Designing a nanobody against a bacterial peroxiredoxin

An aspartate on a helix of this bacterial peroxiredoxin lies at the centre of the site, ringed by side chains from a nanobody's CDR2 and CDR3 loops. All structures here are computed, and every gain or loss in binding is a prediction that no measurement has confirmed.

Target sequence: MANKLFMMLQNTTPSNPHALGAPFFQAAAAATMDYEVEVVLTADAGLLMKKGVAENLRVKEGSPKSVYDFIKDAYDAGVVFKVCTPALELNNFTKDDLIEECSGVVGGAYVVEMVMDDDVKTLSY

Starting nanobody: QVQLQESGGGLVQAGGSLRLSCAASGNISSRAAMGWYRQAPGKEREFVAGINGNGGTRYADSVKGRFTISRDNAKNTVYLQMNSLKPEDTAVYYCAVLRLLIRLGLEREIYWGQGTQVTVSS

The two are predicted to dock like this:
Amino acid sequence: MANKLFMMLQNTTPSNPHALGAPFFQAAAAATMDYEVEVVLTADAGLLMKKGVAENLRVKEGSPKSVYDFIKDAYDAGVVFKVCTPALELNNFTKDDLIEECSGVVGGAYVVEMVMDDDVKTLSY
Amino acid sequence: QVQLQESGGGLVQAGGSLRLSCAASGNISSRAAMGWYRQAPGKEREFVAGINGNGGTRYADSVKGRFTISRDNAKNTVYLQMNSLKPEDTAVYYCAVLRLLIRLGLEREIYWGQGTQVTVSS
């Protein structure tokens, strides 16, 4: 029985604000259910881990909570956030630009390793 | 039904160190985030440091580099090592436990300790 959830976010991007709530809520919910939860952000979704981005995004205009508030809730619940190297390269930012809640940078092979691990359940956004 | 017992406060000279402890008991997940807040007279309670169940930490800018938060999951105890103390650090320090609940959405429930006084003299 798998005890780990791995989420890959590729299409969860600043240009589609309505899509920015559910992945972070589901990651947080899984963590509160005592699953190990890891979220890897790639492509333009990686911008959500760049300082200054998520705090200025809202799922719905006028909402009291920012996307960064959702990320902090998930982090406080124990969710691990990482970004892929292509997200940094494509969007011209570096490891030093990452929010504190992001634990590091991984390569594409890491994603394949997680997806192919029989003890891991995967979900893609 | 969560109980928090703080210890380690007191009077210390500027430049000195203190170590606060907070033991948590009751119906608490071993993965619950724990942390410290402080409140100086006439000011609002402010975040100082937090640690999640995986050991991830966060610090207020005013304490980065001087304070270190850690936890012992086996004892449900969180520690705050406070070094290079300044008179501005004088406050009542509150232990906090965050319980995240799933109802209609993700809800935050914060449990507070009674507080321990830290006084830093010149």

Numbering runs sequentially along each chain, not by an antibody scheme. The central aspartate is the target's Asp76, and the binder's Asn52, Arg58, Leu98, Leu100 and Arg108 all meet it at the outset. Each trial mutates the parent, the best binder so far, and is compared with it.

1. Problem: Is the p.Arg108Asn variant likely to gain or lose affinity for the target? Solution: It is predicted to lose a great deal, and the parent stays. In CDR3, Arg108 forms salt bridges with the target's Asp73 and Asp76. Asparagine is shorter and neutral, and the variant has no reliable docked position. This acidic patch probably needs a positive partner.

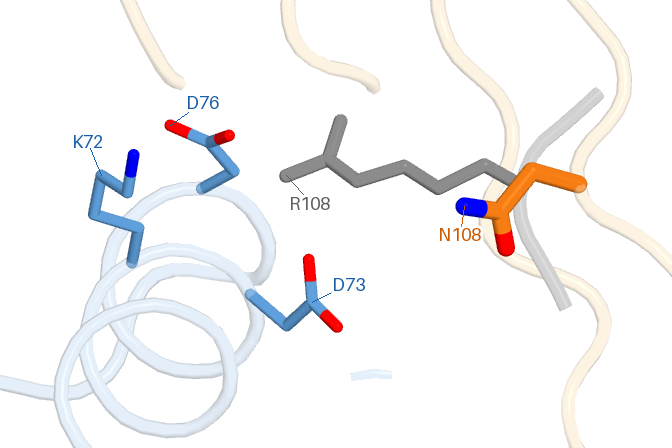
The p.Arg108Asn mutation laid onto the parent's pose by target Lys72, Asp73 and Asp76, with the old side chain gray, the new one orange and target residues blue. In every panel, a dashed line is a polar contact in that particular model; the text counts only contacts that most of the models share.

2. Problem: What happens to predicted affinity when p.Asn52Leu + p.Gly56Asp is introduced? Solution: It falls, and both mutations are dropped. In CDR2, Asn52 hydrogen-bonds to the backbone of target Tyr75 and rests against Asp76, while Gly56 only grazes Tyr75. Leucine cannot make that bond, and aspartate brings negative charge toward an acidic surface. Either could be responsible, and the modelled complex is too uncertain to say which.

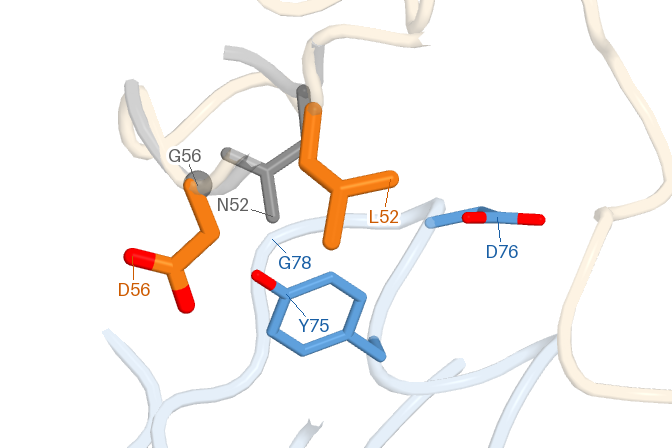
The p.Asn52Leu + p.Gly56Asp mutations laid onto the parent's pose by target Tyr75, Asp76 and Gly78.

3. Problem: Does p.Ala33Ser + p.Leu100His compromise binding? Solution: Yes, predicted binding is compromised, so the parent stands. Ala33 in CDR1 just brushes target Asp76, and Leu100 in CDR3 lies against Asp76 and Ala77. The variant's placement is uncertain. Both replacements are more polar, and histidine may be a poor cover for the target's nonpolar alanine.

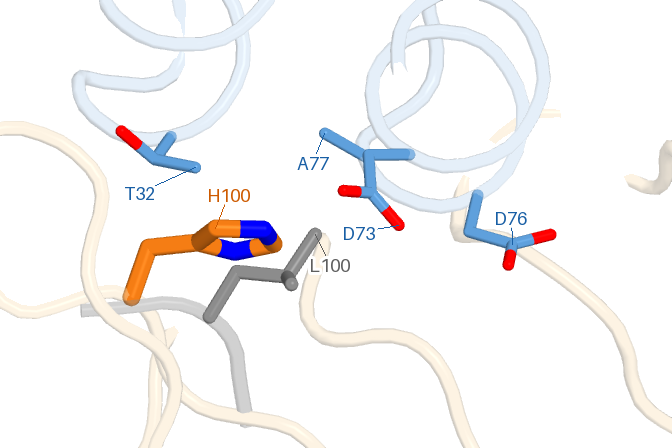
The p.Leu100His mutation near target Thr32, Asp73, Asp76 and Ala77.

4. Problem: True or false: p.Ser29Arg + p.Gly56Leu would boost affinity. Solution: False; predicted affinity goes down, and neither mutation is kept. The binder's Ser29 in CDR1 has no lasting contact, and Gly56 only skims target Tyr75. With no dependable model of the variant, contacts explain little. Glycine may allow a CDR2 turn that larger residues disfavor.

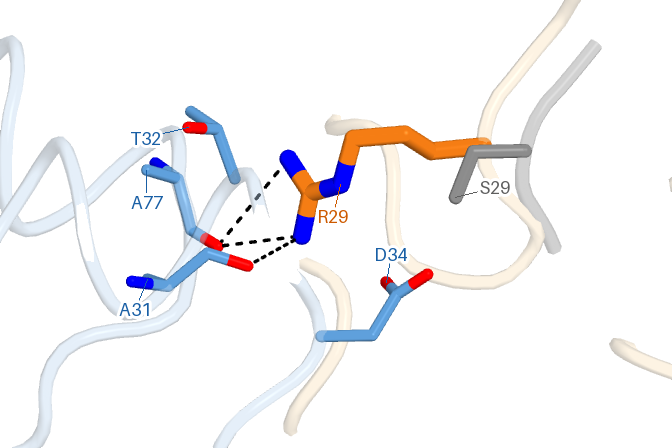
The p.Ser29Arg mutation with target Ala31, Thr32, Asp34 and Ala77.

5. Problem: Assess whether p.Asn52Gln + p.Ile102Leu is likely to gain or lose affinity. Solution: It is expected to lose affinity and is set aside. Glutamine keeps the amide of Asn52 but lengthens its reach, possibly spoiling the bond to the target's Tyr75 backbone. Leucine shifts the branch of CDR3's Ile102, which sits on target Ala29. No clear binding arrangement emerges, suggesting that shape matters even when chemistry is conserved.

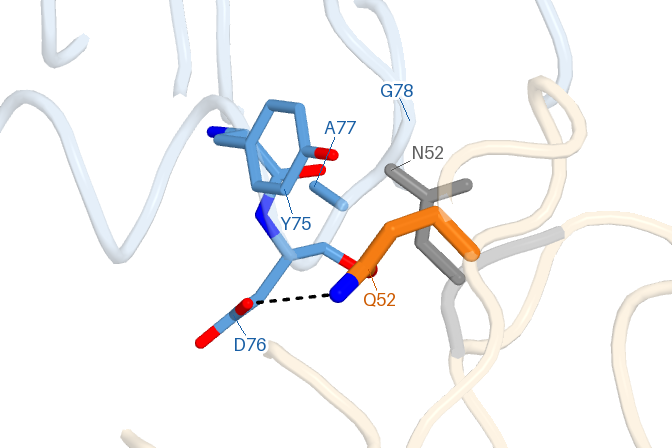
The p.Asn52Gln mutation near target Tyr75, Asp76, Ala77 and Gly78.

6. Problem: How does predicted affinity respond to p.Arg31Lys + p.Leu100Phe? Solution: It rises, and this variant becomes the parent. Phe100 keeps leucine's contacts with target Asp76 and Ala77 and extends to Thr32. The binder's Ile102 also reaches Thr32 and Arg108 settles against Asp76, although Leu98 loses its contact there. In CDR1, Lys31 gives up arginine's faint touch on target Asp34. The broad nonpolar ring is the likelier cause, but it is not tested alone.

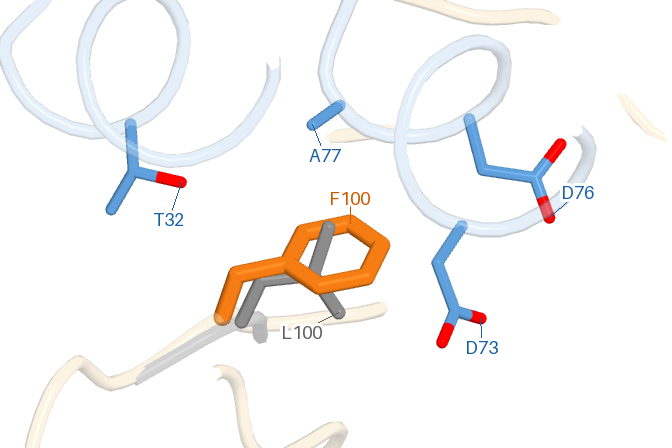
The p.Leu100Phe mutation near target Thr32, Asp73, Asp76 and Ala77.

7. Problem: Does p.Asn54Thr + p.Arg108Tyr compromise binding? Solution: Yes, severely in the prediction, and the parent is retained. Asn54 in CDR2 hydrogen-bonds to the backbone of target Gly78, and Arg108 pairs with Asp73 and Asp76. The variant finds no convincing position on the target. Tyrosine removes the positive charge, as asparagine does in trial 1, which could account for the loss, though threonine may contribute.

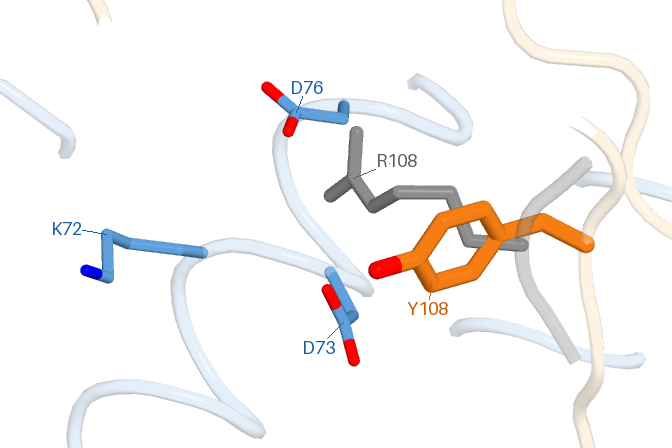
The p.Arg108Tyr mutation near target Lys72, Asp73 and Asp76.

8. Problem: True or false: p.Gly56Tyr + p.Phe100His would boost affinity. Solution: False; predicted affinity drops sharply, and both are discarded. Tyrosine adds bulk where Gly56 scarcely meets target Tyr75. Histidine puts a smaller, polar ring where Phe100 covers target Thr32, Asp76 and Ala77. The docking is unreliable, and since both positions also change in earlier losing pairs, either may be at fault.

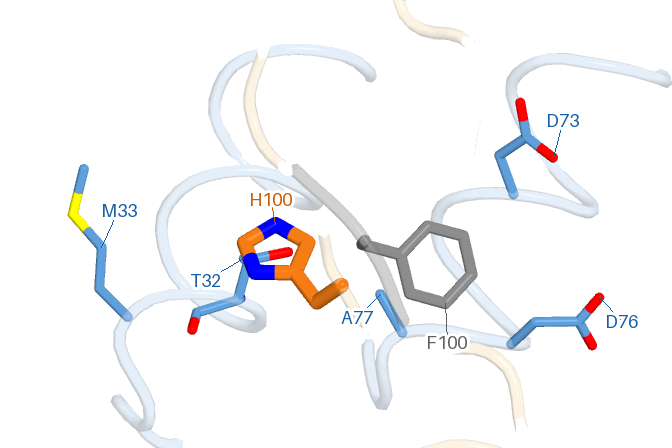
The p.Gly56Tyr + p.Phe100His variant laid onto the parent's pose, showing position 100 by target Thr32, Met33, Asp73, Asp76 and Ala77.

9. Problem: Is p.Asn54Val likely to gain or lose affinity? Solution: It is predicted to gain, and it becomes the parent. The binder trades its hydrogen bond to the target's Gly78 backbone for nonpolar packing on the same residue. Glycine has no side chain, so valine can lie close. An exposed hydrogen bond competes with water and may have been worth little.

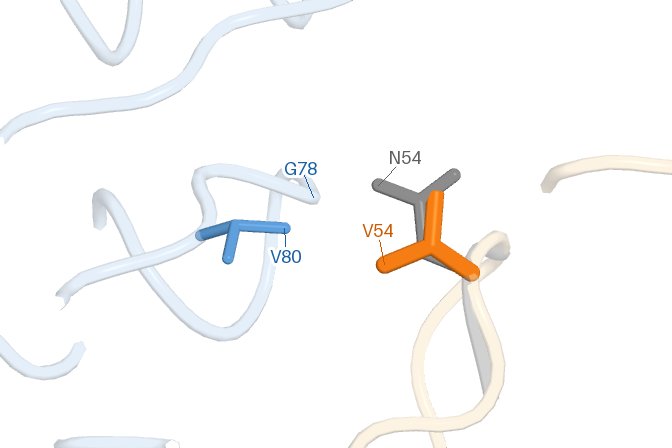
The p.Asn54Val mutation near target Gly78 and Val80.

10. Problem: What happens to predicted affinity with p.Asn52Phe + p.Gly56Leu? Solution: It falls steeply, leaving the parent in place. Asn52 bonds to the target's Tyr75 backbone and now nestles against Asp76 and Gly78, while Gly56 lightly touches Tyr75. Phenylalanine cannot supply the bond, and both replacements may crowd this corner. That remains an inference, because the variant cannot be placed with confidence.

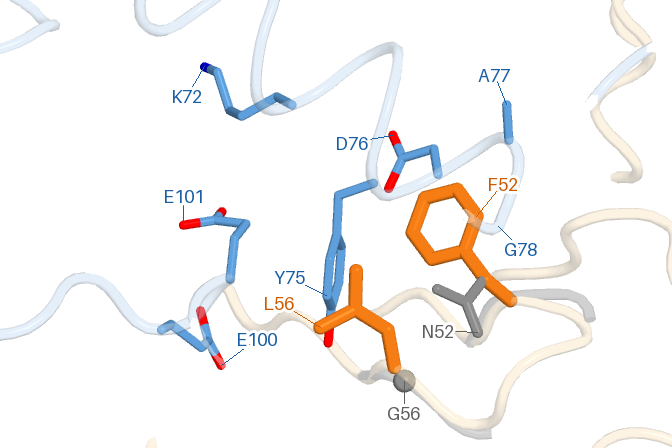
The p.Asn52Phe + p.Gly56Leu mutations laid onto the parent's pose amid target Lys72, Tyr75, Asp76, Gly78 and Glu101.

11. Problem: Does p.Lys31Arg + p.Ile102Val compromise binding? Solution: Yes, computed binding weakens, and the parent stays. The restored Arg31 leans on target Asp34, where lysine has no steady contact. Ile102 spans target Ala29, Thr32 and Met33, whereas the shorter valine keeps Ala29, picks up Phe25 and loses the rest. Poorer coverage of that helix plausibly outweighs the added contacts.

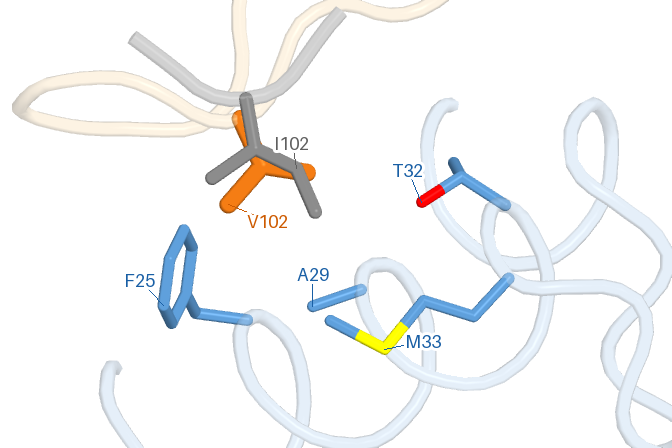
The p.Ile102Val mutation near target Phe25, Ala29, Thr32 and Met33.

12. Problem: True or false: p.Ala33Tyr + p.Thr57Phe would boost affinity. Solution: False; modelled affinity goes down, and the pair is not kept. The binder's Tyr33 presses on target Asp76, which alanine only brushes, and Phe57 in CDR2 preserves threonine's backbone hydrogen bond to Tyr75. The binder's Arg58 gains a salt bridge to target Glu101 but stops packing against it and Tyr75, and Tyr59 loses its backbone bond to target Glu100. The added bulk may displace this stretch of CDR2.

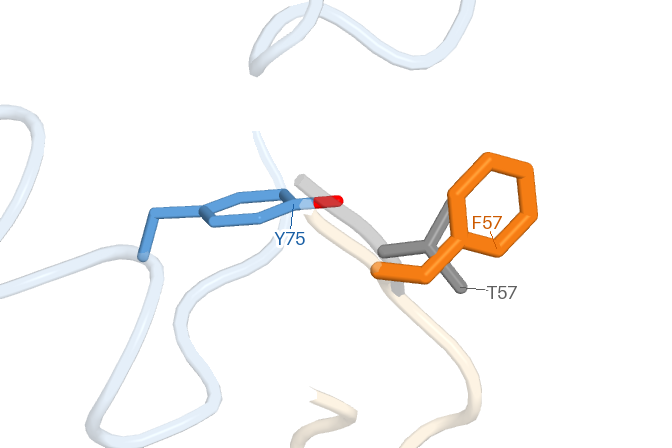
The p.Thr57Phe mutation beside target Tyr75.

13. Problem: Assess whether p.Gly53His + p.Arg108Lys is likely to gain or lose affinity. Solution: It is predicted to gain, giving a new parent. His53 in CDR2 grazes target Ala77 and Gly78, where glycine has no stable contact. Lys108 keeps the salt bridge to target Asp73 and packs there, but releases Asp76 and approaches the like-charged target Lys65. The binder's Ala33 gains packing on Asp76, while Asn52 and Val54 loosen from Gly78 and Ile102 leaves target Met33. These contacts do not explain the gain, but they suggest that pairing with Asp73 suffices at position 108.

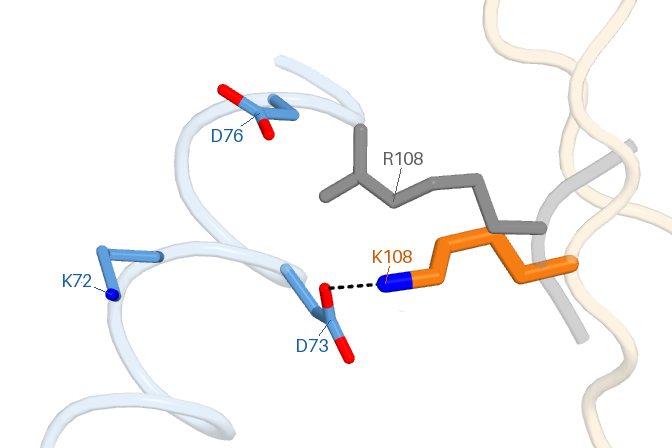
The p.Arg108Lys mutation near target Lys72, Asp73 and Asp76.

14. Problem: What happens to predicted affinity when p.Val54Leu + p.Tyr59Lys is introduced? Solution: It rises, and both mutations are carried forward. Val54 now only skims target Gly78, and the longer leucine restores the packing. Lys59 in CDR2 keeps tyrosine's backbone hydrogen bond to target Glu100, and its charge may suit that acidic loop, although it forms no salt bridge. Either mutation could be responsible.

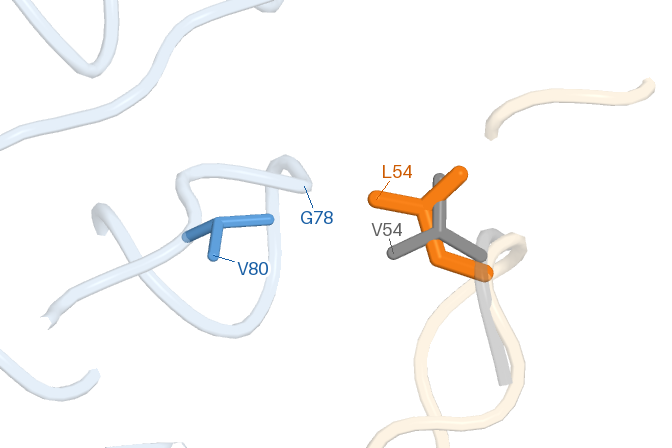
The p.Val54Leu mutation near target Gly78 and Val80.

15. Problem: Does p.Leu101Gln + p.Leu106Gly compromise binding? Solution: Yes, predicted binding is compromised, and the parent holds. In CDR3, Gln101 loses leucine's slight touch on target Thr32. Leu106 covers target Phe25, Ala28 and Thr32, while glycine retains only a trace of contact with Phe25. Uncovering this largely nonpolar patch is probably the greater cost.

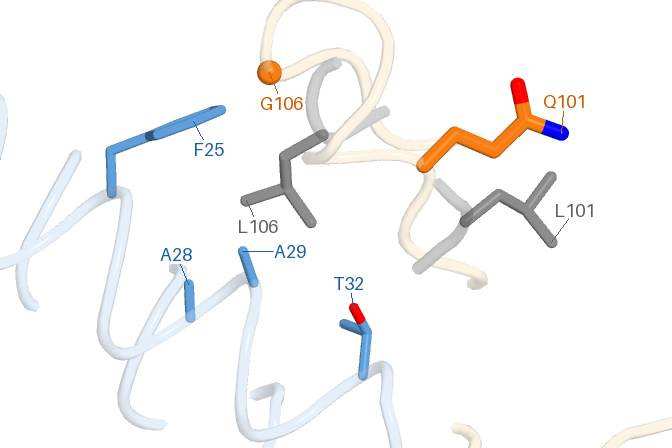
The p.Leu101Gln + p.Leu106Gly mutations near target Phe25, Ala28, Ala29 and Thr32.

The best design comes from trial 14 and is predicted to bind far better than the start, with a confidently modelled interface. It carries p.Arg31Lys + p.Gly53His + p.Asn54Leu + p.Tyr59Lys + p.Leu100Phe + p.Arg108Lys.

Final nanobody: QVQLQESGGGLVQAGGSLRLSCAASGNISSKAAMGWYRQAPGKEREFVAGINHLGGTRKADSVKGRFTISRDNAKNTVYLQMNSLKPEDTAVYYCAVLRFLIRLGLEKEIYWGQGTQVTVSS

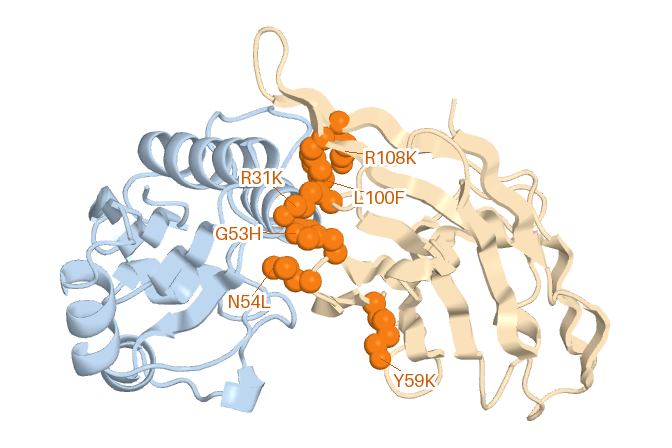
The final complex, with the target pale blue, the binder pale orange and side chains that differ from the start as orange spheres.

Against this target, the predictions favor positive side chains facing the acidic residues: lysine or arginine at binder position 108 for target Asp73, with the unmutated Arg58 pairing with Asp76 and framework Lys64 with Glu100. They favor nonpolar cover from Phe100, Ile102 and Leu106 over the target's Phe25, Ala28, Ala29, Thr32 and Ala77, and valine or leucine at position 54 against Gly78. In CDR2 they favor keeping Asn52 for its bond to the target's Tyr75 backbone, along with the backbone bonds from positions 57 and 59.

The clearest thing to avoid is a neutral residue at binder position 108. On the weaker evidence of paired mutations, the predictions also disfavor replacing Asn52 or Gly56, histidine at 100, shortening 102 or 106, and aromatic bulk at 33 and 57 together.